Design review of an antibody Fv against a Leptospira serine acetyltransferase domain protein

The starting design is an antibody Fv that sits across a patch of loops on the serine acetyltransferase domain protein of Leptospira interrogans, engaging it with both chains. Every structure and binding effect described here is computed rather than measured.

Target sequence, possibly a single domain: MYFRKNIIIHPRSTIGYKAEIDDGVIVNIGTQIDHHCKIEKAVTIDPGVTLAGNVLIENFCTIHTRAVIINRIKIGSNSIIGAGTVIIRDVEPNSKVVGVPGKKLRRLFNKLMRSLI

Starting design: VH: EVQLQESGPSLVKPSQTLSLTCSVTGDSITNDYWSWIRKFPGNKLEYMGYISSDGSAYYHPSLKSRISITRDTSKNQHYLQLSSVTTEDTATYYCANYRGFYWGEGTLVTVSA VL: DIVLTQSPATLSVTPGDSVSLSCRASQSINMNLHWYQQKSHESPRLLIKYASDRMSGIPSRFSGSGSGTDFTLSINSVETEDFGMYFCQQSNNNIRTFGGGTKLEIK

Backbone model:
Amino acid sequence: MYFRKNIIIHPRSTIGYKAEIDDGVIVNIGTQIDHHCKIEKAVTIDPGVTLAGNVLIENFCTIHTRAVIINRIKIGSNSIIGAGTVIIRDVEPNSKVVGVPGKKLRRLFNKLMRSLI
Amino acid sequence: EVQLQESGPSLVKPSQTLSLTCSVTGDSITNDYWSWIRKFPGNKLEYMGYISSDGSAYYHPSLKSRISITRDTSKNQHYLQLSSVTTEDTATYYCANYRGFYWGEGTLVTVSA
Amino acid sequence: DIVLTQSPATLSVTPGDSVSLSCRASQSINMNLHWYQQKSHESPRLLIKYASDRMSGIPSRFSGSGSGTDFTLSINSVETEDFGMYFCQQSNNNIRTFGGGTKLEIK
């Protein structure tokens, strides 16, 4: 388990074996980060998120409340994972993903979802 | 410490398939994403593609018709195959992890009749 | 493809000089720009990730700056071990590309 500078980890969060957490990461209350996860710079993880093992979250991502990410998934940089989303495949950089299973938002749909977040 | 080593033939004839192996020690290849990069004469680098932790591969569009990146988790190896090579495929080939922290030493492959 | 244009192609300097290497992207890549060093007969070495985040073990004389389309690698007081090739590389999408490189050589 490796921590960098300016990291905030709120209560009841679990950090698994050999997880790596980089600078500026915020892990909110009740989040589970399983083994070998790699959380890059300035990622914000909202309350109650569950990351399975070997998840890579690239820098500047926001993972919203109670999202679930299955094992061996990469979340590309600058991506937003909507609240309650279940991610079952890799997410490209600069994506907005919502739903169960997670689906990438189109530009027009993004305007609507922004009003609901 | 994670270490990578490329292996394979150093000479390949035009129209044949270039096949390289990357052997990884110090960690399981299922714990990361793995890339192939090549350096041409004249110091130009090309990112060829990568294989994700679930075994799915992604390729540069210019190579998509003739490249294959695969793995064997029981041997802790991943592989590059490039079909229908020409002299323009002469390069030093590197394997690396996706984030670029670990690199192999590179292996020069010359395509010549 | 996102094209990265590095300039100058060659910098000839004396140890102790300070230099700046430029990388310009054909479209905005936010901060998804990384800098590699490659010395003769060595593999590439990651110096700076995400425009400005210096890797562990990289001397503080190396620094990166920029965002969007314009990026700079700065080397304050060049040392003899710094001579070699420098490449920028973008990861703004799954189609990663390298710049053409800048050769840093002794004057």
């Amino acid at each position: 388990m490796y921590f960098r500078k300016n990291i905030i980890i709120h209560p009841r969060s679990t950090i698994g074996y050999k997880a790596e957490i980089d600078d500026g990461v915020i892990v909110n209350i009740g989040t589970q980060i399983d083994h070998h996860c790699k959380i890059e710079k300035a990622v914000t993880i909202d309350p109650g998120v569950t990351l399975a093992g070997n998840v890579l979250i690239e820098n500047f991502c926001t993972i919203h409340t109670r999202a679930v990410i299955i094992n061996r998934i990469k979340i590309g940089s600058n991506s937003i994972i909507g609240a309650g989303t279940v991610i079952i495949r890799d997410v490209e950089p600069n994506s907005k993903v919502v739903g169960v299973p997670g689906k990438k938002l189109r530009r027009l749909f993004n305007k609507l979802m922004r009003s609901l977040i | 410490e994670v270490q990578l080593q490329e292996s394979g033939p150093s000479l390949v004839k035009p129209s044949q398939t270039l096949s390289l192996t990357c052997s990884v020690t110090g960690d399981s290849i299922t714990n990361d994403y793995w890339s192939w990069i090549r350096k041409f004469p004249g110091n130009k680098l090309e990112y060829m593609g990568y294989i994700s932790s679930d075994g799915s591969a992604y390729y540069h569009p210019s190579l998509k018709s003739r490249i294959s990146i695969t793995r064997d988790t029981s041997k802790n190896q991943h592989y590059l195959q490039l079909s229908s090579v020409t002299t323009e495929d002469t390069a030093t080939y590197y394997c690396a992890n996706y984030r670029g922290f670990y690199w192999g030493e590179g292996t020069l492959v010359t395509v010549s009749a | 493809d996102i094209v990265l244009t590095q300039s100058p192609a060659t910098l000839s300097v004396t140890p102790g000089d300070s230099v700046s290497l430029s990388c310009r992207a054909s479209q905005s890549i936010n901060m998804n720009l990384h800098w590699y060093q490659q010395k003769s007969h060595e593999s590439p070495r990651l110096l700076i990730k995400y425009a400005s985040d210096r890797m562990s073990g990289i001397p503080s004389r190396f620094s990166g700056s920029g965002s969007g389309t314009d990026f700079t690698l700065s080397i304050n007081s060049v040392e003899t071990e710094d001579f070699g090739m420098y490449f920028c590389q973008q990861s703004n999408n799954n189609i990663r590309t390298f710049g053409g490189g800048t050769k840093l050589e002794i004057k």

Heavy and light chain residues carry the prefixes H: and L:, and unprefixed residues are the target's. Numbering is sequential along each chain.

On the heavy side, H:Tyr33 hydrogen bonds to Asp90 and the backbone of Arg72 and Lys74. H:Tyr98 lies against Lys74, H:Ser53 holds Arg72, H:Asn31 bonds to Asn54 and the Lys38 backbone, and H:Arg99 forms a salt bridge with Glu20. On the light side, L:Tyr50 meets Glu40 and Asn59, L:Met31 covers Phe60, L:Asn32 bonds to Ser77, and L:Asn30 and L:Asn92 bond to the target's Asn94. Framework L:Lys49 pairs with Asp22, while L:Asp53 sits near the like charges of Asp22 and Asp23. This design serves as the current lead.

The first design changes H:Arg99 to Gly in CDR-H3 and L:Asn92 to Met in CDR-L3, and it scores far below the lead. No reliable binding position emerges. Glycine cannot keep the Glu20 salt bridge, and methionine lacks the amide suited to bonding with the target's Asn94, so either loss could be responsible.

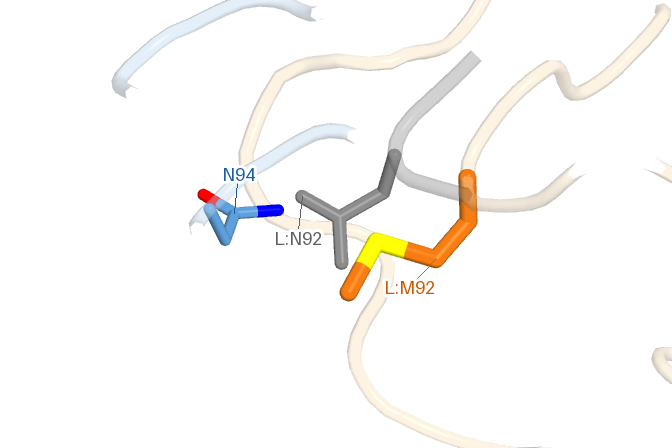
L:Asn92 to Met beside the target's Asn94, with the old side chain in gray, the new one in orange and target residues in blue. Throughout, dashed lines are the polar contacts of just the one model drawn; the text counts only contacts that most of the models share.

With H:Ser52 to Tyr in CDR-H2, H:Tyr98 to Asp in CDR-H3 and L:Asn94 to Arg in CDR-L3, the predicted effect is strongly negative. The Fv has no well-defined placement. H:Ser52 only grazes Asp90 in the lead, but the other edits take a ring away from Lys74 and bring a positive charge near it, both plausible costs.

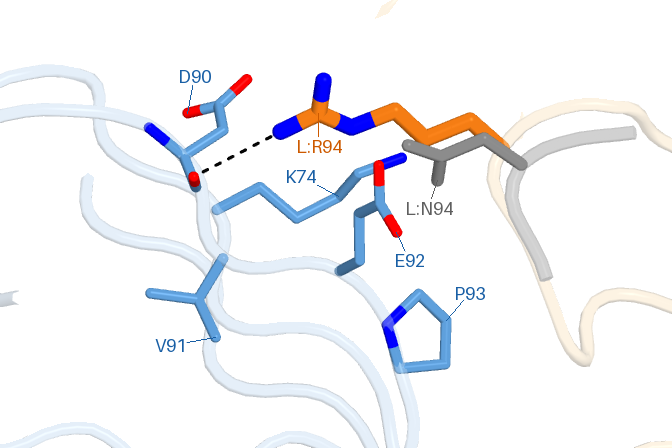
L:Asn94 to Arg near Lys74, Asp90, Glu92 and Pro93.

Changing H:Tyr33 to Ile in CDR-H1 and H:Tyr50 to Asp in CDR-H2 is computed to be highly unfavorable. The docking becomes uncertain. H:Tyr33 both covers Lys74 and makes hydrogen bonds, while H:Tyr50 just brushes that lysine. Removing both rings may leave its long side chain poorly supported.

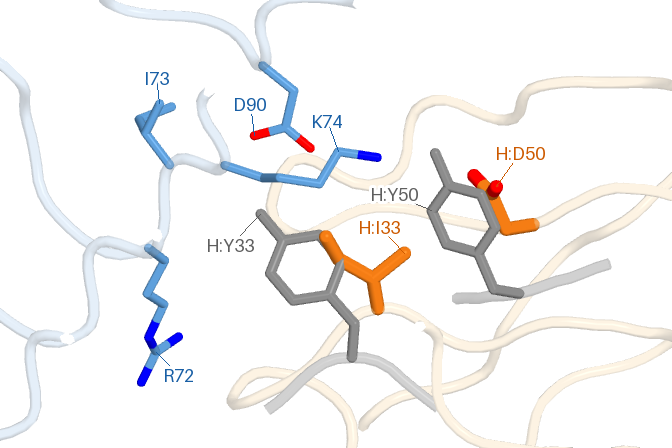
H:Tyr33 to Ile and H:Tyr50 to Asp near Arg72, Lys74 and Asp90.

The next design combines H:Ser53 to Phe in CDR-H2, H:Tyr98 to Ala and L:Arg96 to Ser in CDR-L3, and the modelled interaction gets weaker. H:Phe53 keeps a bond to Arg72 and gains contact with Asn54 and Leu56. However, H:Ala98 no longer reaches Lys74, L:Ser96 gives up a faint contact with Glu58, and H:Tyr33 loses its bond to the Arg72 backbone. These losses apparently outweigh the added nonpolar surface.

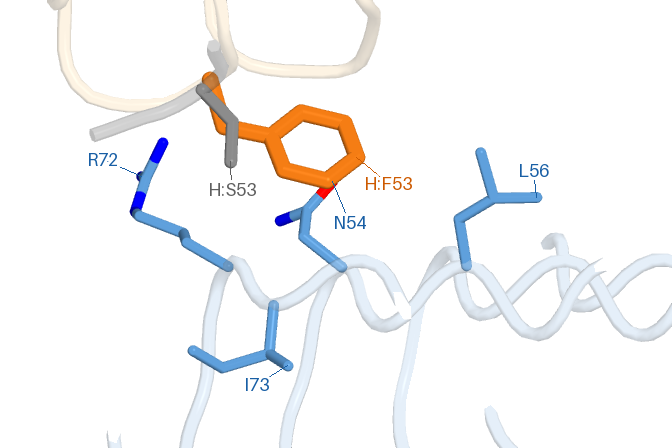
H:Ser53 to Phe near Asn54, Leu56 and Arg72.

L:Asn32 to Asp in CDR-L1 and L:Ser52 to Asn in CDR-L2 give a design that is superior by the score. The aspartate keeps the Ser77 hydrogen bond and adds one to Asn78, which L:Asn30 now also touches. A carboxylate is a good acceptor for such neutral donors. Position L:52 remains at the fringe of Lys41, so the contacts point to L:Asp32, although it is not tested alone. Both edits enter the current lead.

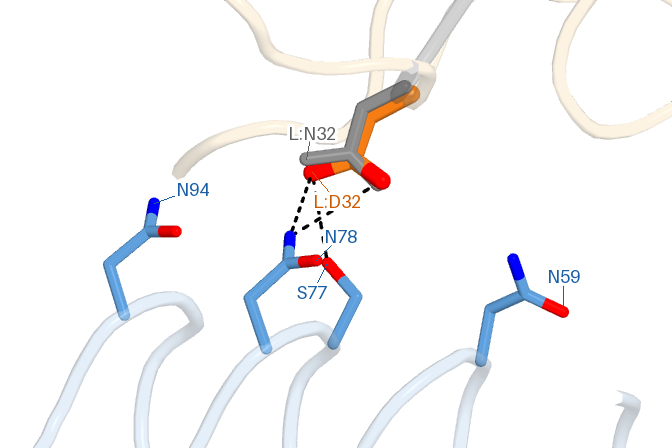
L:Asn32 to Asp with the target's Asn59, Ser77, Asn78 and Asn94.

When L:Tyr50 to Val in CDR-L2 is paired with L:Asn94 to Asp, the design scores far below the lead. The model cannot settle on a complex. Valine cannot make the tyrosine's bond to Glu40, and the aspartate adds negative charge near Glu92, but this pairing does not separate the two effects.

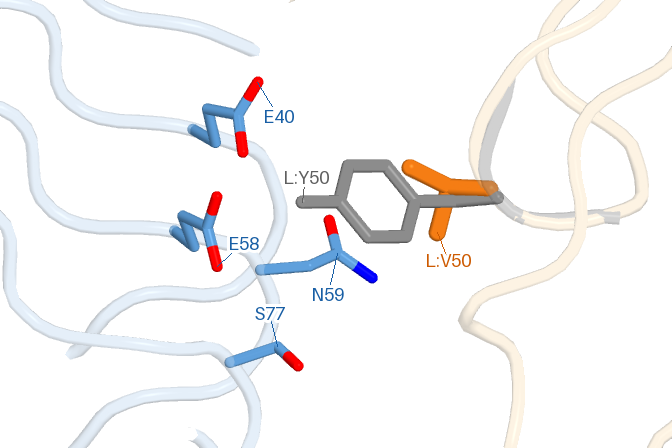
L:Tyr50 to Val, overlaid on the earlier pose, near Glu40, Glu58, Asn59 and Ser77.

For H:Tyr50 to Lys, L:Asn52 to Thr and L:Asn94 to His, the predicted effect is sharply negative, with no dependable pose. All three original residues touch the target only lightly, so lost contacts explain little. A lysine and a bulkier histidine placed close to Lys74 may repel or crowd it.

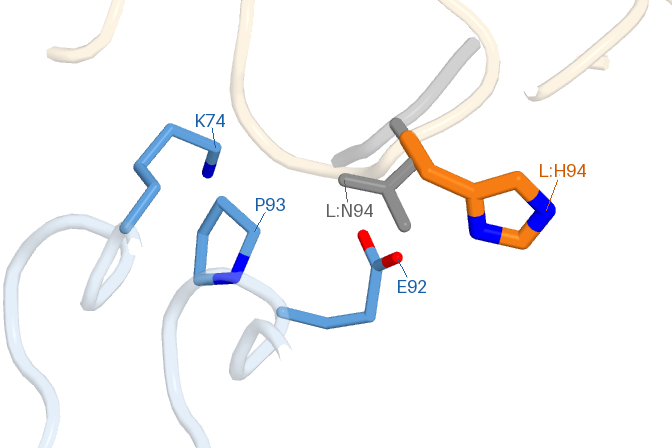
L:Asn94 to His near Lys74, Glu92 and Pro93.

A design carrying H:Tyr33 to Phe, L:Tyr50 to Val and the CDR-L3 edit L:Asn93 to Thr scores above the lead. H:Phe33 gives up the tyrosine's hydrogen bonds but stays against Lys74 and now meets Leu56. L:Val50 trades Glu40 for a seat among Lys41, Asn59 and Phe60, while L:Thr93 still only skims Pro93. Nearby, H:Tyr50 closes onto Lys74 and L:Asn94 hydrogen bonds to it.

Better nonpolar fit seems to compensate for the lost hydroxyls, though no single edit can take the credit. Since valine is tolerated here, L:Asn94 to Asp becomes the likelier problem in their earlier pairing. The current lead takes all three edits.

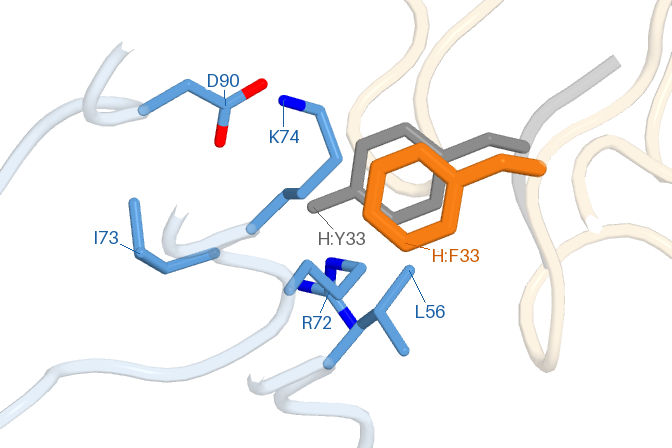
H:Tyr33 to Phe near Leu56, Arg72, Lys74 and Asp90.

With H:Asn31 to Thr in CDR-H1, H:Arg99 to Tyr and L:Asn92 to Arg, the modelled interaction gets much weaker. No trustworthy arrangement is found. In the lead, H:Asn31 bonds to His36 and Asn54, H:Arg99 pairs with Glu20, and L:Asn92 bonds to the target's Asn94. Tyrosine would ease the charge conflict with Lys38, but it cannot form the salt bridge.

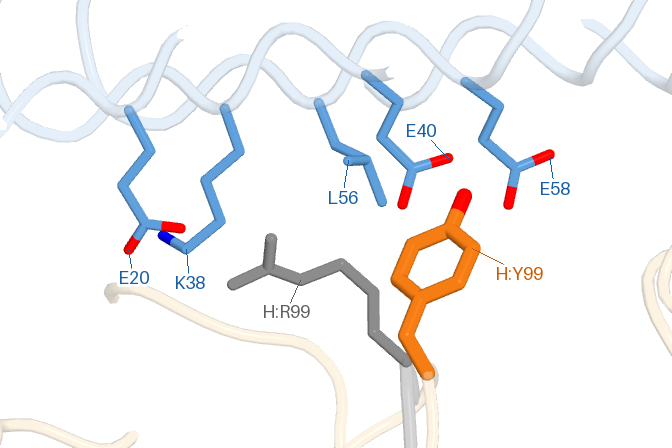
H:Arg99 to Tyr, overlaid on the earlier pose, near Glu20, Lys38 and Glu40.

The combination of L:Asp32 to His, L:Asp53 to Lys in CDR-L2 and L:Arg96 to Tyr is far inferior by the score. Its placement is unresolved. Lysine looks complementary to Asp22 and Asp23, although Arg4 and Lys41 are also close. Any benefit may be swamped by losing the carboxylate at Ser77 and Asn78, along with the salt bridge that L:Arg96 now makes with Glu58.

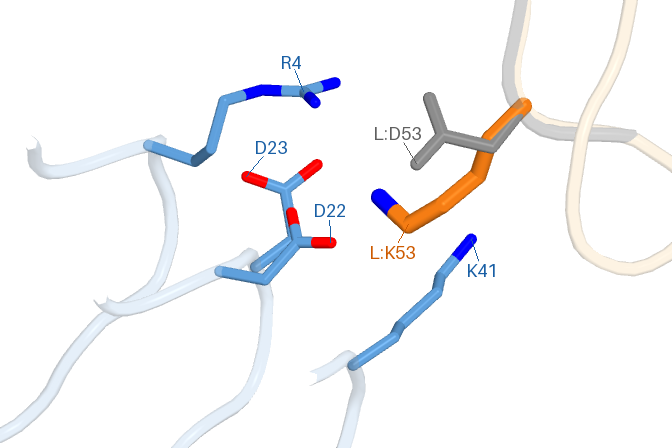
L:Asp53 to Lys, overlaid on the earlier pose, near Arg4, Asp22, Asp23 and Lys41.

L:Val50 to Met, L:Asn92 to His and L:Arg96 to Asn are together computed to be very unfavorable, and the complex is poorly defined. Methionine is longer and more flexible than the valine that fits beside Phe60. The other edits again remove the Glu58 salt bridge and replace the amide facing the target's Asn94.

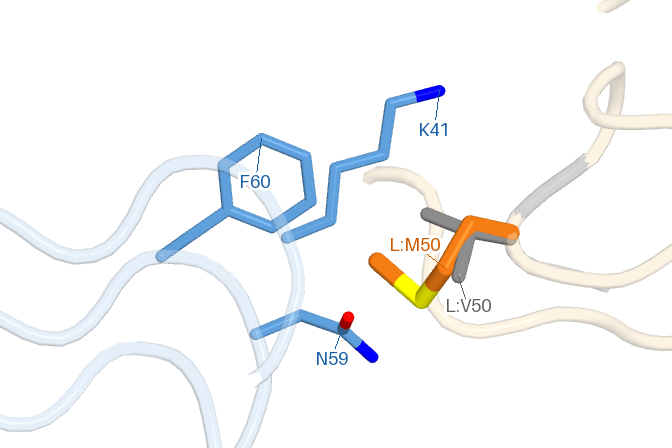
L:Val50 to Met, overlaid on the earlier pose, near Lys41, Asn59 and Phe60.

Making L:Asp53 to Thr alongside L:Asn94 to Asp has a large negative predicted effect. The Fv finds no convincing position. Threonine should relieve repulsion from Asp22 and Asp23, so suspicion again falls on L:Asp94. It could in principle pair with Lys74, but neighboring Glu92 may make the site unwelcoming to an acid.

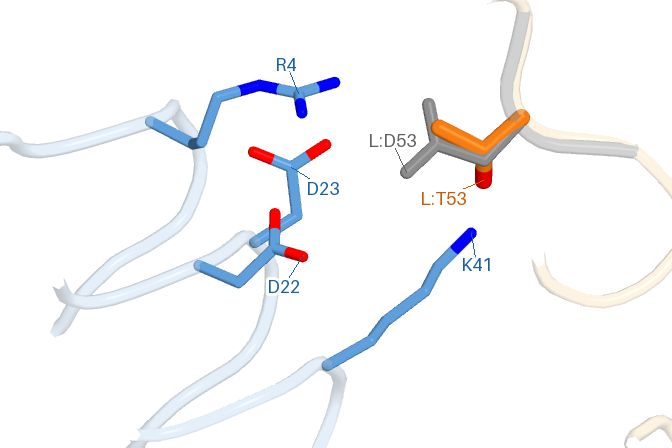
L:Asp53 to Thr, overlaid on the earlier pose, near Arg4, Asp22, Asp23 and Lys41.

Another design joins H:Asp54 to Ala in CDR-H2, H:Phe101 to Tyr in CDR-H3 and L:Asp53 to Thr, and the modelled interaction gets stronger. L:Thr53 removes the like charge beside Asp22 and Asp23 and hydrogen bonds to Lys41. H:Ala54 stays against Arg72 as the aspartate did, and H:Tyr101 comes just within reach of Glu20 and Asp22, where phenylalanine made no lasting contact. Charge relief is the most direct explanation, though the gain belongs to the set. All three edits pass into the current lead, and the result adds to the case against L:Asp94.

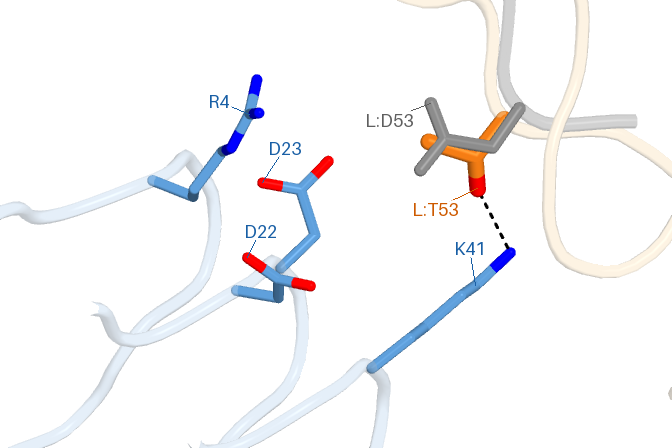
L:Asp53 to Thr with Arg4, Asp22, Asp23 and Lys41.

After H:Ser53 to Thr and L:Val50 to Ser, the design scores well below the lead, by a wide margin. H:Thr53 still touches Arg72 but loses the backbone hydrogen bond. L:Ser50 bonds to Asn59 yet abandons the close fit with Lys41 and Phe60, and L:Asp32 loses the bond it has by now formed with Asn59. The new polar contact appears to be a poor exchange for valine's nonpolar surface.

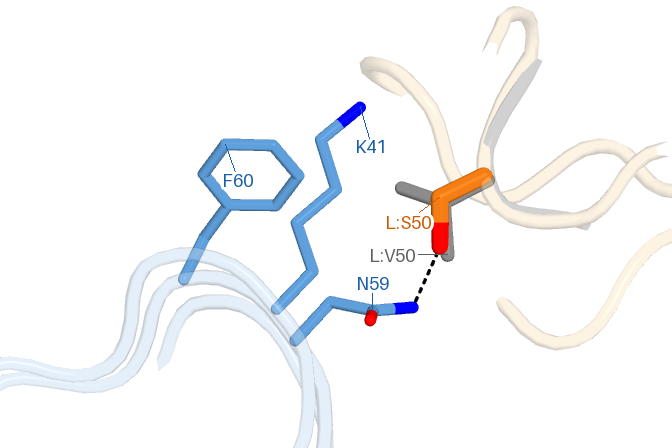
L:Val50 to Ser near Lys41, Asn59 and Phe60.

H:Tyr58 to Ile in CDR-H2, H:Arg99 to Leu and L:Thr93 to Gly make a design that is greatly inferior by the score. No binding mode stands out. Isoleucine cannot keep the hydrogen bond from H:Tyr58 to Asp90, leucine cannot pair with Glu20, and glycine may loosen CDR-L3 where it skirts Pro93.

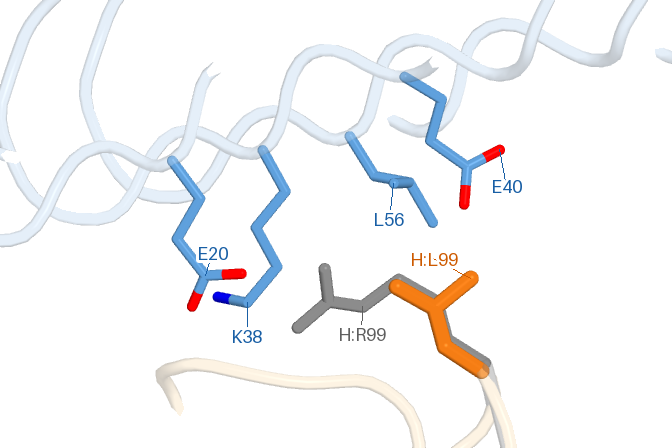
H:Arg99 to Leu, overlaid on the earlier pose, near Glu20, Lys38, Glu40 and Leu56.

For H:Phe33 to Gln with L:Asn92 to Asp, the predicted effect is heavily negative, and the docking is again unreliable. Glutamine puts a flexible polar chain where a ring lies against Leu56 and Lys74. Aspartate keeps the size of L:Asn92 but cannot donate a side-chain hydrogen bond to the target's Asn94.

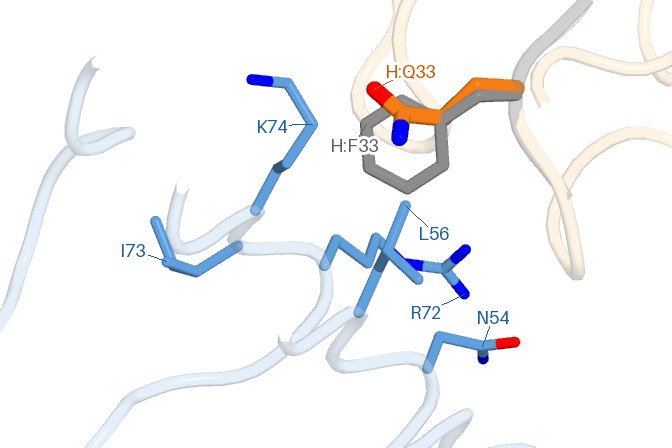
H:Phe33 to Gln, overlaid on the earlier pose, near Leu56, Arg72 and Lys74.

The best design overall is therefore the current lead, carrying H:Phe33, H:Ala54, H:Tyr101, L:Asp32, L:Val50, L:Asn52, L:Thr53 and L:Thr93. It scores far above the start, and its interface is predicted with confidence.

Final design: VH: EVQLQESGPSLVKPSQTLSLTCSVTGDSITNDFWSWIRKFPGNKLEYMGYISSAGSAYYHPSLKSRISITRDTSKNQHYLQLSSVTTEDTATYYCANYRGYYWGEGTLVTVSA VL: DIVLTQSPATLSVTPGDSVSLSCRASQSINMDLHWYQQKSHESPRLLIKVANTRMSGIPSRFSGSGSGTDFTLSINSVETEDFGMYFCQQSNTNIRTFGGGTKLEIK

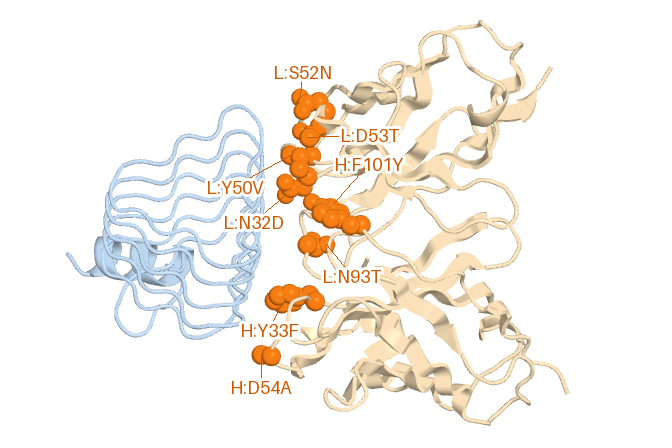
The final complex, with the target in pale blue, the binder in pale orange and side chains that differ from the start as orange spheres.

The predictions favor aromatic rings around Lys74 and Leu56, supplied by H:Phe33, H:Tyr50 and H:Tyr98, with H:Tyr58 bonding to Asp90 and a small H:Ser53 holding Arg72. Beside Phe60 they favor the compact, nonpolar L:Val50 together with L:Met31. L:Asp32 suits the donors of Asn59, Ser77 and Asn78, and neutral polar residues at L:52 and L:53 suit Lys41. The salt bridges worth keeping run from H:Arg99 to Glu20, L:Arg96 to Glu58 and L:Lys49 to Asp22, and the amides worth keeping are H:Asn31, L:Asn92 and L:Asn94.

Because edits always come in groups, these preferences remain inferences. With that caution, the predictions argue against stripping rings from around Lys74, replacing the arginines that pair with glutamates, putting serine at L:50, leaving an acid beside Asp22 and Asp23, and adding charge or bulk at L:92 or L:94.